# Reading a Nanobody's Grip on the Flagellar Protein FliJ

Picture the surface first. Two helices of the target lie side by side and offer a mostly greasy face, with charged side chains along its edges. A nanobody covers that face with its three binding loops, CDR1, CDR2 and CDR3. The target is FliJ from Priestia, a protein of the flagellar export machinery. Everything here about structure and binding, poses and outcomes alike, comes from computation, not from an experiment.

The target sequence: MTEKQKTRLEELMKQVVIERRSLSKKELKELHSLLAMEIAELEAQKKEANSDRFSLVVDIGFYKGMQKKVVKLQERKPLGQQLEDQIAFMEKAIQQMETESTQLKEKREQEQFYKQYEEKYNRDIDNVF

The starting nanobody: EVQLVESGGGLVQAGESLRLSCAASGSDFFILGMGWYRQPPGKQREGVAAISLFEPGLYAESVKGRFAISKANAKNTVYLQMNSLRPEDTAVYYCKVTTLLSGYWGQGTQVTVSS

Predicted starting complex, target first:
């Protein structure tokens, strides 16, 4: 790795570990690549006759752990999307309960009410897949 | 800057135990890993045990089953419990702390195990 690449790796790790900043998809890809390069360099050093293998094993283990964390972050939905998905699920459940309650009410009162609540009782357009 | 305070060394007889501690202090740092190294008389410094965010405990073969590393996260302190001590464990023991910016070494503490 070049000095610029080592500096960039430290910068990205600092943002994730110390500053706890959410990295973009592009930044996560870059971090993964830089971690892979650092791991490869350390593995090559470990094969050399006079290497400090204990220190290298520890450092490699740390960077491999970081790389696993980056992969999980790449797969993760943003918090805002998780909340929106939850709200959408709850809204569908509420609409279904309202539709069922209205259907029971209509059995008793025949039918006039349906026009008032039609938008609440329409089938979910999300069934189009 | 990180400052390290080591303690717990001394003179003991073979078969006895010691506990080393290393407290890391300083402003605005995040510890990635902590560990213990030792330098036996007339020999090169060697790794003993290490712990990190992703490594719960790595040990040199010569100390497995006798030594245990642990960390008190609230105090940024690492401990080395050394049981069943042998004369060949005689060394200066050094704490090492790794941050994103640098590695830091303690001044060392002498452990002497007499037969």
């Amino acid at each position: 790795m070049t000095e610029k690449q080592k500096t960039r790796l430290e910068e990205l790790m600092k943002q994730v570990v110390i500053e706890r900043r959410s990295l973009s998809k592009k930044e996560l890809k870059e971090l993964h690549s830089l971690l892979a390069m650092e791991i490869a360099e350390l593995e090559a050093q470990k094969k050399e006759a006079n290497s400090d293998r204990f220190s290298l094993v520890v450092d490699i283990g740390f960077y491999k752990g970081m790389q696993k964390k980056v992969v999980k972050l790449q797969e993760r939905k943003p918090l805002g999307q998780q909340l929106e998905d939850q709200i959408a699920f709850m809204e569908k459940a509420i609409q279904q309960m309202e539709t069922e309650s209205t259907q029971l009410k209509e059995k008793r009162e025949q039918e006039q009410f349906y026009k008032q609540y039609e938008e609440k009782y329409n089938r979910d357009i999300d069934n189009v897949f | 800057e990180v400052q390290l305070v080591e303690s717990g060394g001394g003179l003991v007889q073979a078969g006895e135990s010691l506990r080393l501690s290393c407290a890391a202090s300083g402003s605005d740092f995040f510890i990635l890993g902590m560990g213990w190294y030792r330098q036996p008389p007339g020999k090169q410094r060697e790794g003993v045990a290490a712990i990190s965010l992703f490594e719960p405990g790595l040990y040199a073969e010569s100390v497995k089953g006798r030594f245990a590393i642990s960390k008190a996260n609230a105090k940024n302190t690492v401990y080395l419990q050394m049981n069943s001590l042998r004369p060949e464990d005689t060394a200066v023991y050094y704490c090492k702390v790794t941050t994103l910016l640098s590695g830091y070494w303690g001044q060392g503490t002498q452990v002497t195990v007499s037969s």

Residues are numbered sequentially along each chain as shown. In the starting model, binder Phe30 in CDR1 rests on target Val17 and Ile18, while binder Phe54 in CDR2 covers target Phe62, Gly65 and Met66. Binder Leu100 in CDR3 lies over target Met13, Lys14, Val17 and Ile18. Each mutant below changes the running best, the design that has ranked highest so far.

## CDR2, over the second helix

How does the S52N substitution alter the interaction between binder and target? Binder Ser52 sits in CDR2 and makes no steady contact with the target.

Prediction: the interaction is enhanced, and S52N joins the running best. The Asn52 side chain hydrogen-bonds to the backbone of target Val58 and rests on target Phe62. The pose shifts; binder Leu53 gains Phe62, while binder Leu58 lets go of Val57. A likely reason is that the longer, polar amide reaches a partner that serine did not.

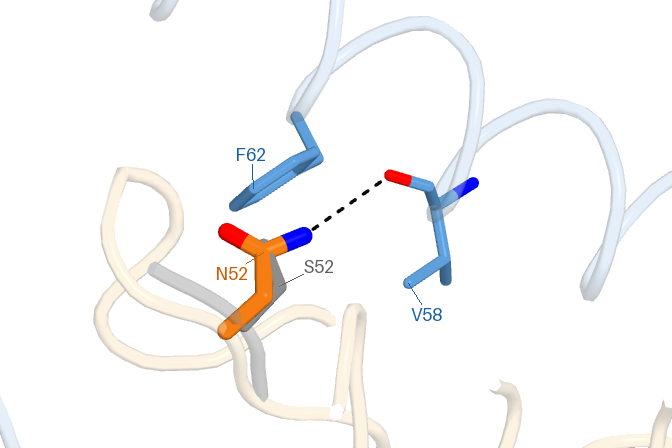
Close-up of S52N with the old side chain in gray, the new one in orange and target residues Val58 and Phe62 in blue. Here and below, any dashes link polar atoms that lie close in one sampled model; some don't hold up in repeat predictions, and the text doesn't count them.

Next door, rate I51Y: helps, hurts, or neutral? Binder Ile51 has no steady contact with the target.

Prediction: hurts. The running best stays as it was. Tyr51 only grazes target Val58, and although the pose shifts and binder Glu55 picks up target Gly61, the ranking falls. The contacts do not explain why.

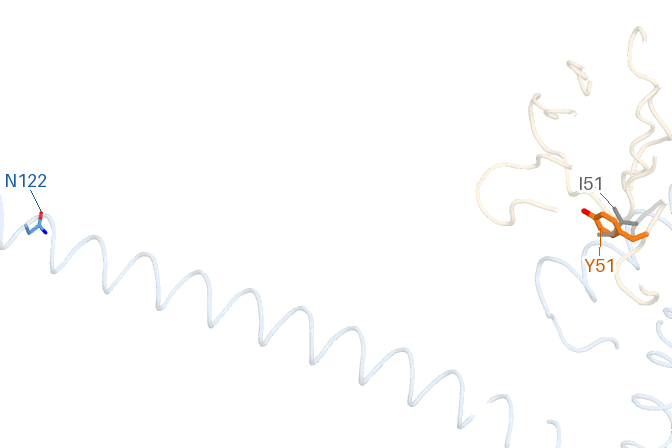
Close-up of I51Y, with target residue Asn122 drawn.

Does the mutant carrying I51L and P56I together bind the target more tightly than the running best does? Neither binder Ile51 nor binder Pro56, both in CDR2, touches the target steadily.

Prediction: no, less tightly. Both mutations are dropped. The new Leu51 and Ile56 make no steady contact either, though the pose shifts. The contacts leave the loss unexplained, and with two mutations made at once, neither can be singled out.

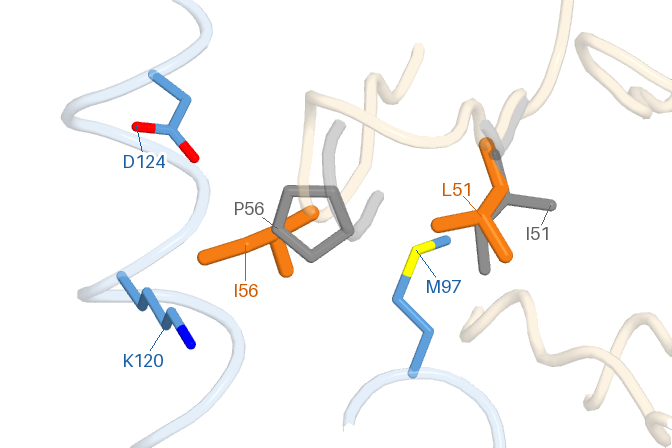
Close-up of I51L and P56I, with target residues Met97, Lys120 and Asp124 drawn.

Would F54T make the binder better? Here the old residue is busy: binder Phe54 lies against target Phe62, Gly65 and Met66.

Prediction: probably not; it looks far worse, and Phe54 stays. The model no longer settles on a trustworthy pose, so there are no new contacts to interpret. The likely reason is lost greasy surface: threonine is small and partly polar, where phenylalanine offered a broad aromatic ring.

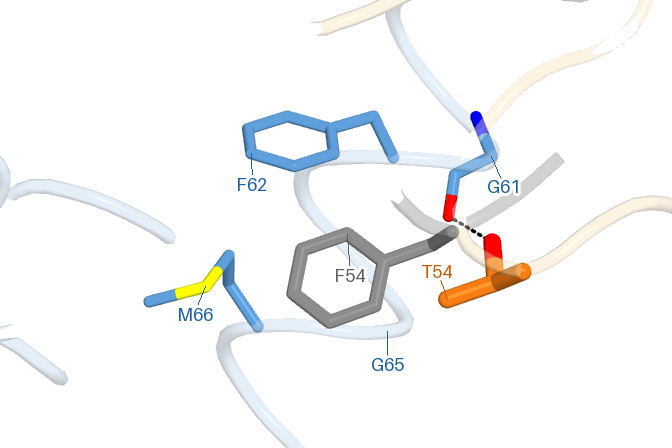
Close-up of F54T, with target residues Gly61, Phe62, Gly65 and Met66 drawn.

## CDR3, over the first helix

After L100R and L101F, made together, how well does this binder bind? In the running best, binder Leu100 rests on target Glu10, and its neighbor Leu101 has no steady contact.

Prediction: probably better than before, and both mutations are carried forward. Arg100 forms salt bridges with target Glu3 and Glu10, hydrogen-bonds to Thr7, and lies along Lys6, Thr7 and Glu10. Phe101 just brushes Glu3 and Glu10. The pose shifts, and binder Leu58 loses target Phe54. Pairing a positive charge with two negative ones may help, but this mutant cannot divide the credit between its two changes.

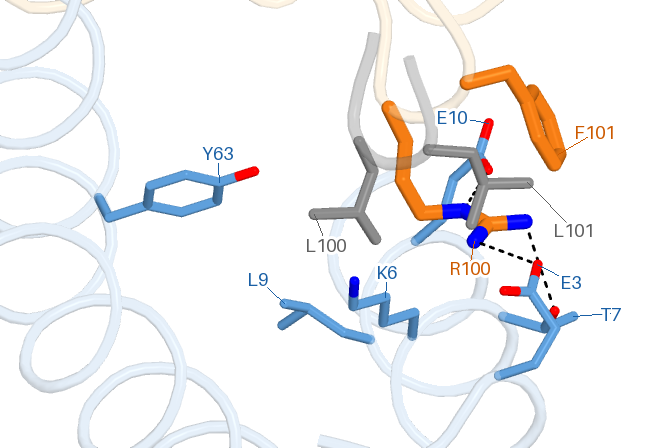
Close-up of L100R and L101F, with target residues Glu3, Lys6, Thr7, Leu9, Glu10 and Tyr63 drawn.

Relative to the running best, is the R100I mutant a tighter or a looser binder of the target? Binder Arg100 holds those salt bridges to target Glu3 and Glu10, the hydrogen bond to Thr7, and its packing on Lys6, Thr7 and Glu10.

Prediction: tighter, and Ile100 joins the running best. The charge pairs vanish; Ile100 instead nestles against target Lys6, Leu9 and Glu10. The pose shifts again, and binder Phe101 now rests on Lys6 and Thr7. Perhaps a nonpolar side chain suits this spot because, unlike arginine, it has no charge to strip of water.

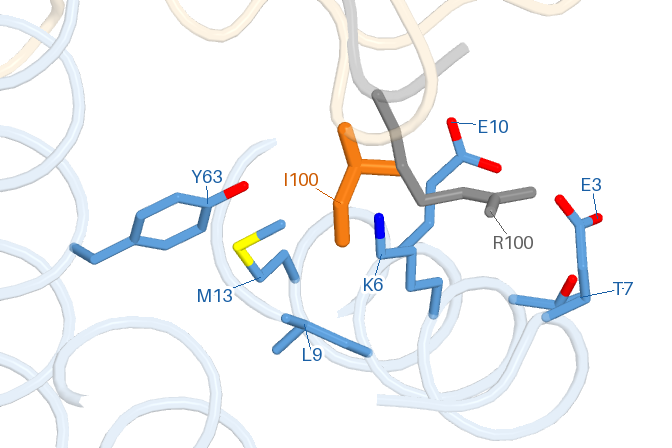
Close-up of R100I, with target residues Glu3, Lys6, Thr7, Leu9, Glu10, Met13 and Tyr63 drawn.

## CDR1, along the first helix

How does the F30W substitution alter the interaction? Binder Phe30 now spans target Glu10, Met13, Lys14, Val17, Ile18 and Phe62.

Prediction: it leaves the interaction essentially unaltered, so Phe30 stays. Trp30 keeps all of those neighbors except Phe62. Elsewhere, binder Ile100 gains target Tyr63 and binder Leu58 loses Val58. One large aromatic side chain has replaced another, which may be why so little changes.

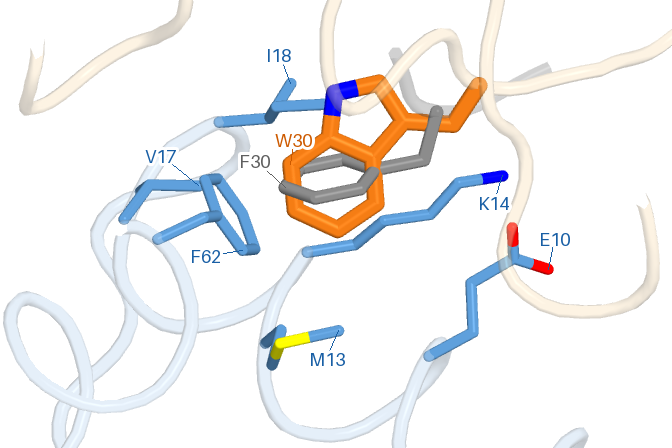
Close-up of F30W, with target residues Glu10, Met13, Lys14, Val17, Ile18 and Phe62 drawn.

Rate F30L at the same position: helps, hurts, or neutral? The old side chain is again binder Phe30, with the same six target neighbors.

Prediction: about neutral, and the running best is unchanged. Leu30 still covers target Glu10, Met13, Lys14 and Val17 but gives up Ile18 and Phe62. Its backbone hydrogen-bonds to Glu10, and binder Phe29 also comes to rest on Glu10. Leucine is smaller but still greasy, which probably suffices here.

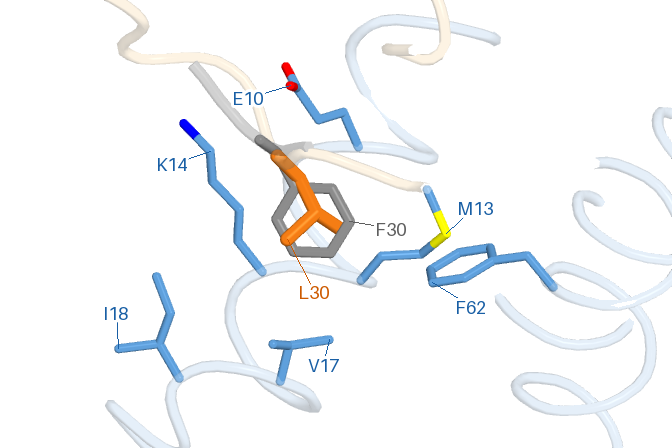
Close-up of F30L, with target residues Glu10, Met13, Lys14, Val17, Ile18 and Phe62 drawn.

Does the D28F mutant bind the target more tightly than the running best does? Binder Asp28, near the start of CDR1, only skims target Lys14.

Prediction: no, about as tightly, and Asp28 stays. Phe28 finds no steady contact, and the pose shifts. Since the old residue contributed little and the new one contributes nothing visible, a flat result is unsurprising.

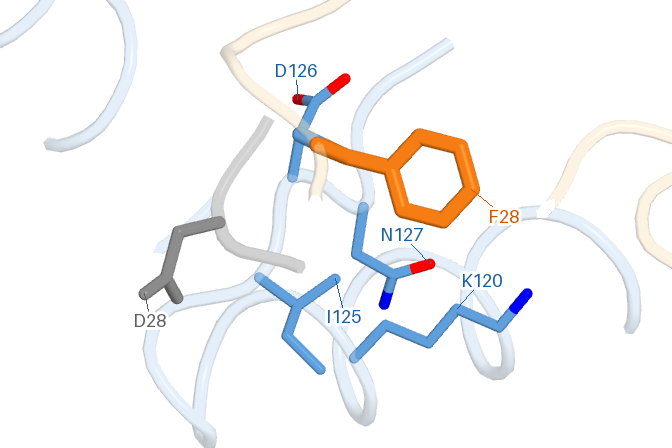
Close-up of D28F, with target residues Lys120, Ile125, Asp126 and Asn127 drawn.

## CDR1 and CDR2, around Asp59 and Phe62

Would L32V, G33S and F54Y, taken together, make the binder better? Binder Leu32 rests on target Phe62 and Tyr63, Gly33 has no steady contact, and Phe54 covers Phe62, Gly65 and Met66.

Prediction: probably, yes, and all three mutations enter the running best. Val32 keeps its two neighbors and adds target Asp59. Ser33 hydrogen-bonds to Asp59, and Tyr54 holds the same three residues as Phe54 did. Elsewhere, binder Glu55 gains Gly61, Leu58 gains Val57 and Thr98 gains Asp59. The new polar link to Asp59 is a plausible contributor, but the three changes are not separated.

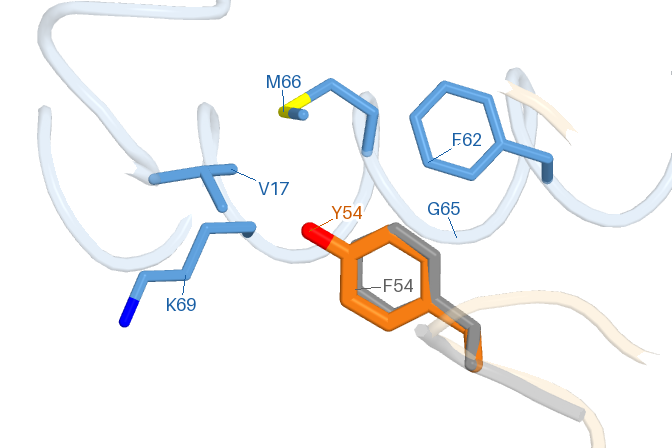
Close-up of F54Y, with target residues Val17, Phe62, Gly65, Met66 and Lys69 drawn.

After F29G and S33Y, how well does this binder bind? Binder Phe29 grazes target Glu10, and binder Ser33 holds its hydrogen bond to target Asp59.

Prediction: probably far less well than before, so both mutations are rejected. Gly29 merely skims target Glu10 and Lys14. Tyr33 turns to Ser55 and Val58, losing the bond to Asp59, and binder Thr98 leaves Asp59 too. Losing that polar link may matter, though the two mutations cannot be told apart.

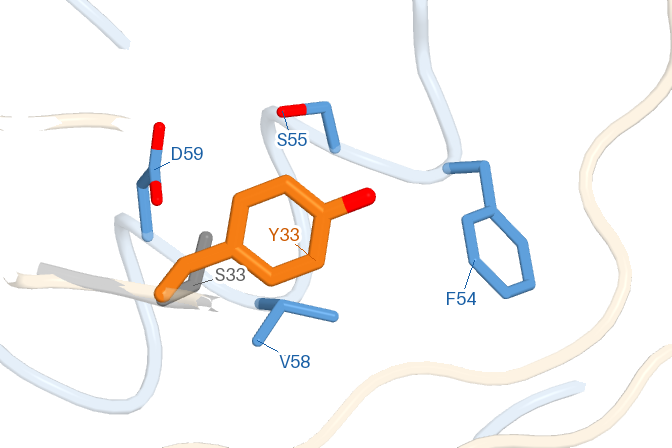
Close-up of S33Y, with target residues Phe54, Ser55, Val58 and Asp59 drawn.

Relative to the running best, is the Y54D mutant tighter or looser? Binder Tyr54 rests on target Phe62, Gly65 and Met66.

Prediction: looser, by a wide margin; Tyr54 stays. Asp54 forms a salt bridge with target Lys69 but abandons all three old neighbors. Binder Leu53 also loses Val17, and Glu55 loses Gly61. The likely lesson is that one charge pair does not repay the loss of an aromatic ring on a greasy surface.

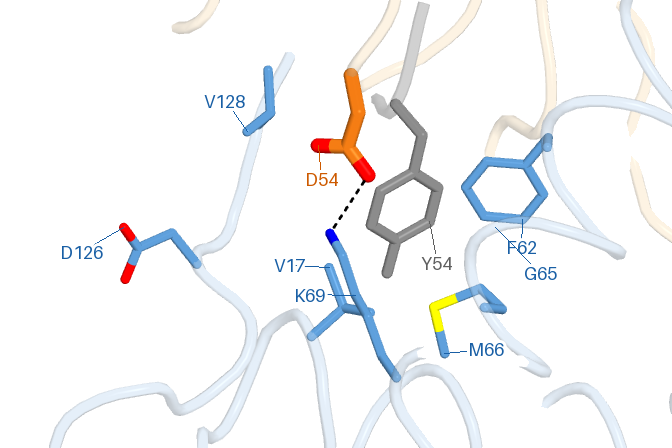
Close-up of Y54D, with target residues Val17, Phe62, Gly65, Met66, Lys69, Asp126 and Val128 drawn.

How does F30Y alter the interaction? In the current running best, binder Phe30 hydrogen-bonds through its backbone to target Glu10 and covers Glu10, Met13, Lys14, Val17, Ile18 and Phe62.

Prediction: the interaction is diminished, and Phe30 stays. Tyr30 keeps only target Lys14 and Ile18. Binder Phe101 gains Glu10, but Leu58 loses Phe54 and Val57. Tyrosine's added hydroxyl may be unwelcome on this largely nonpolar patch.

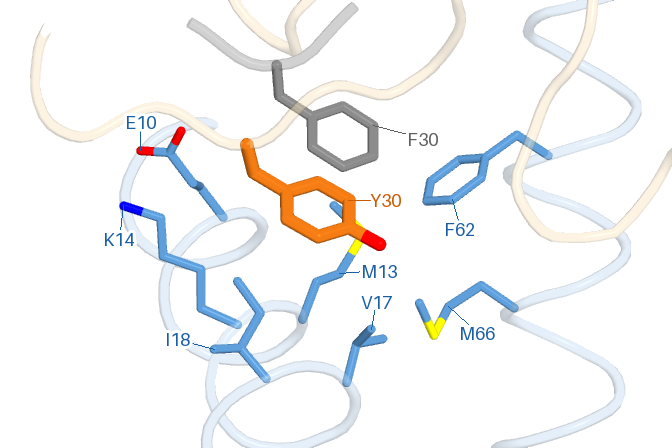
Close-up of F30Y, with target residues Glu10, Met13, Lys14, Val17, Ile18, Phe62 and Met66 drawn.

Rate Y54W: helps, hurts, or neutral? Binder Tyr54 still covers target Phe62, Gly65 and Met66.

Prediction: about neutral, and Tyr54 stays. Trp54 keeps all three neighbors, adds Lys69, and its side chain hydrogen-bonds to the backbone of Phe62, while the pose shifts. More contacts bring no predicted gain; the shared aromatic character may be what counts.

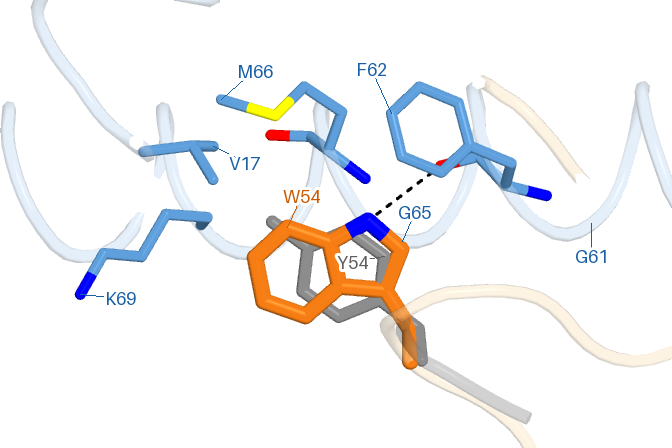
Close-up of Y54W, with target residues Val17, Gly61, Phe62, Gly65, Met66 and Lys69 drawn.

## CDR3, beside Asp59

Does the T98R mutant bind the target more tightly than the running best does? Binder Thr98 rests on target Asp59.

Prediction: no, less tightly, and Thr98 stays. Arg98 remains on Asp59 and adds a salt bridge to it, and binder Tyr54 gains Lys69. Yet binder Lys96 loses its hydrogen bond to target Ser55, which may be part of the cost.

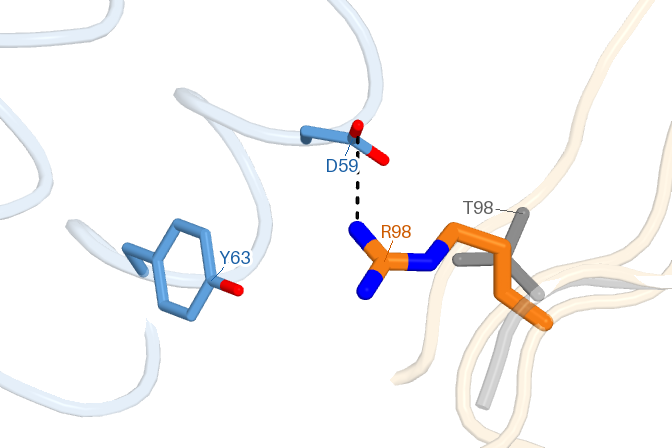
Close-up of T98R, with target residues Asp59 and Tyr63 drawn.

## The whole interface

The overall best is the mutant that brought in Val32, Ser33 and Tyr54, on top of the earlier Asn52, Ile100 and Phe101. It is predicted to bind far better than the starting design, with a confidently modelled interface.

The final nanobody: EVQLVESGGGLVQAGESLRLSCAASGSDFFIVSMGWYRQPPGKQREGVAAINLYEPGLYAESVKGRFAISKANAKNTVYLQMNSLRPEDTAVYYCKVTTIFSGYWGQGTQVTVSS

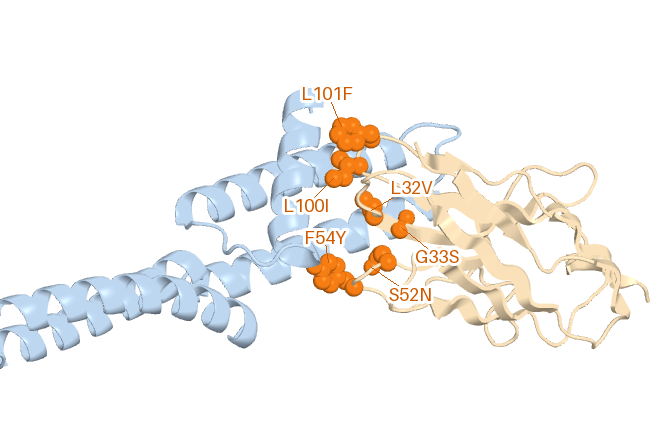
The whole final complex, with the target in pale blue, the binder in pale orange and the side chains that differ from the start as orange spheres.

What, then, does this target want from a binder? At position 54, the predictions favor an aromatic side chain over target Phe62, Gly65 and Met66: tyrosine and tryptophan rank alike, while threonine and aspartate fail badly. At position 30, they favor a greasy side chain along the first helix; phenylalanine, tryptophan and leucine score about equally, and tyrosine falls behind.

At position 52, asparagine is favored for its reach to the backbone of Val58. At position 100, isoleucine outranks arginine beside Phe101, despite arginine's salt bridges. A small polar residue at 33, facing Asp59, looks promising, but serine there was never tested alone; the same doubt covers Val32 and Phe101.

What should a designer avoid? The predictions advise against trading greasy contact for a lone charge pair at 54, and against arginine at 98 even with Asp59 in reach. They also urge caution at 51, where a residue without steady target contact still proved costly to change to tyrosine. A new contact is a reason to look closer, not proof of a better binder.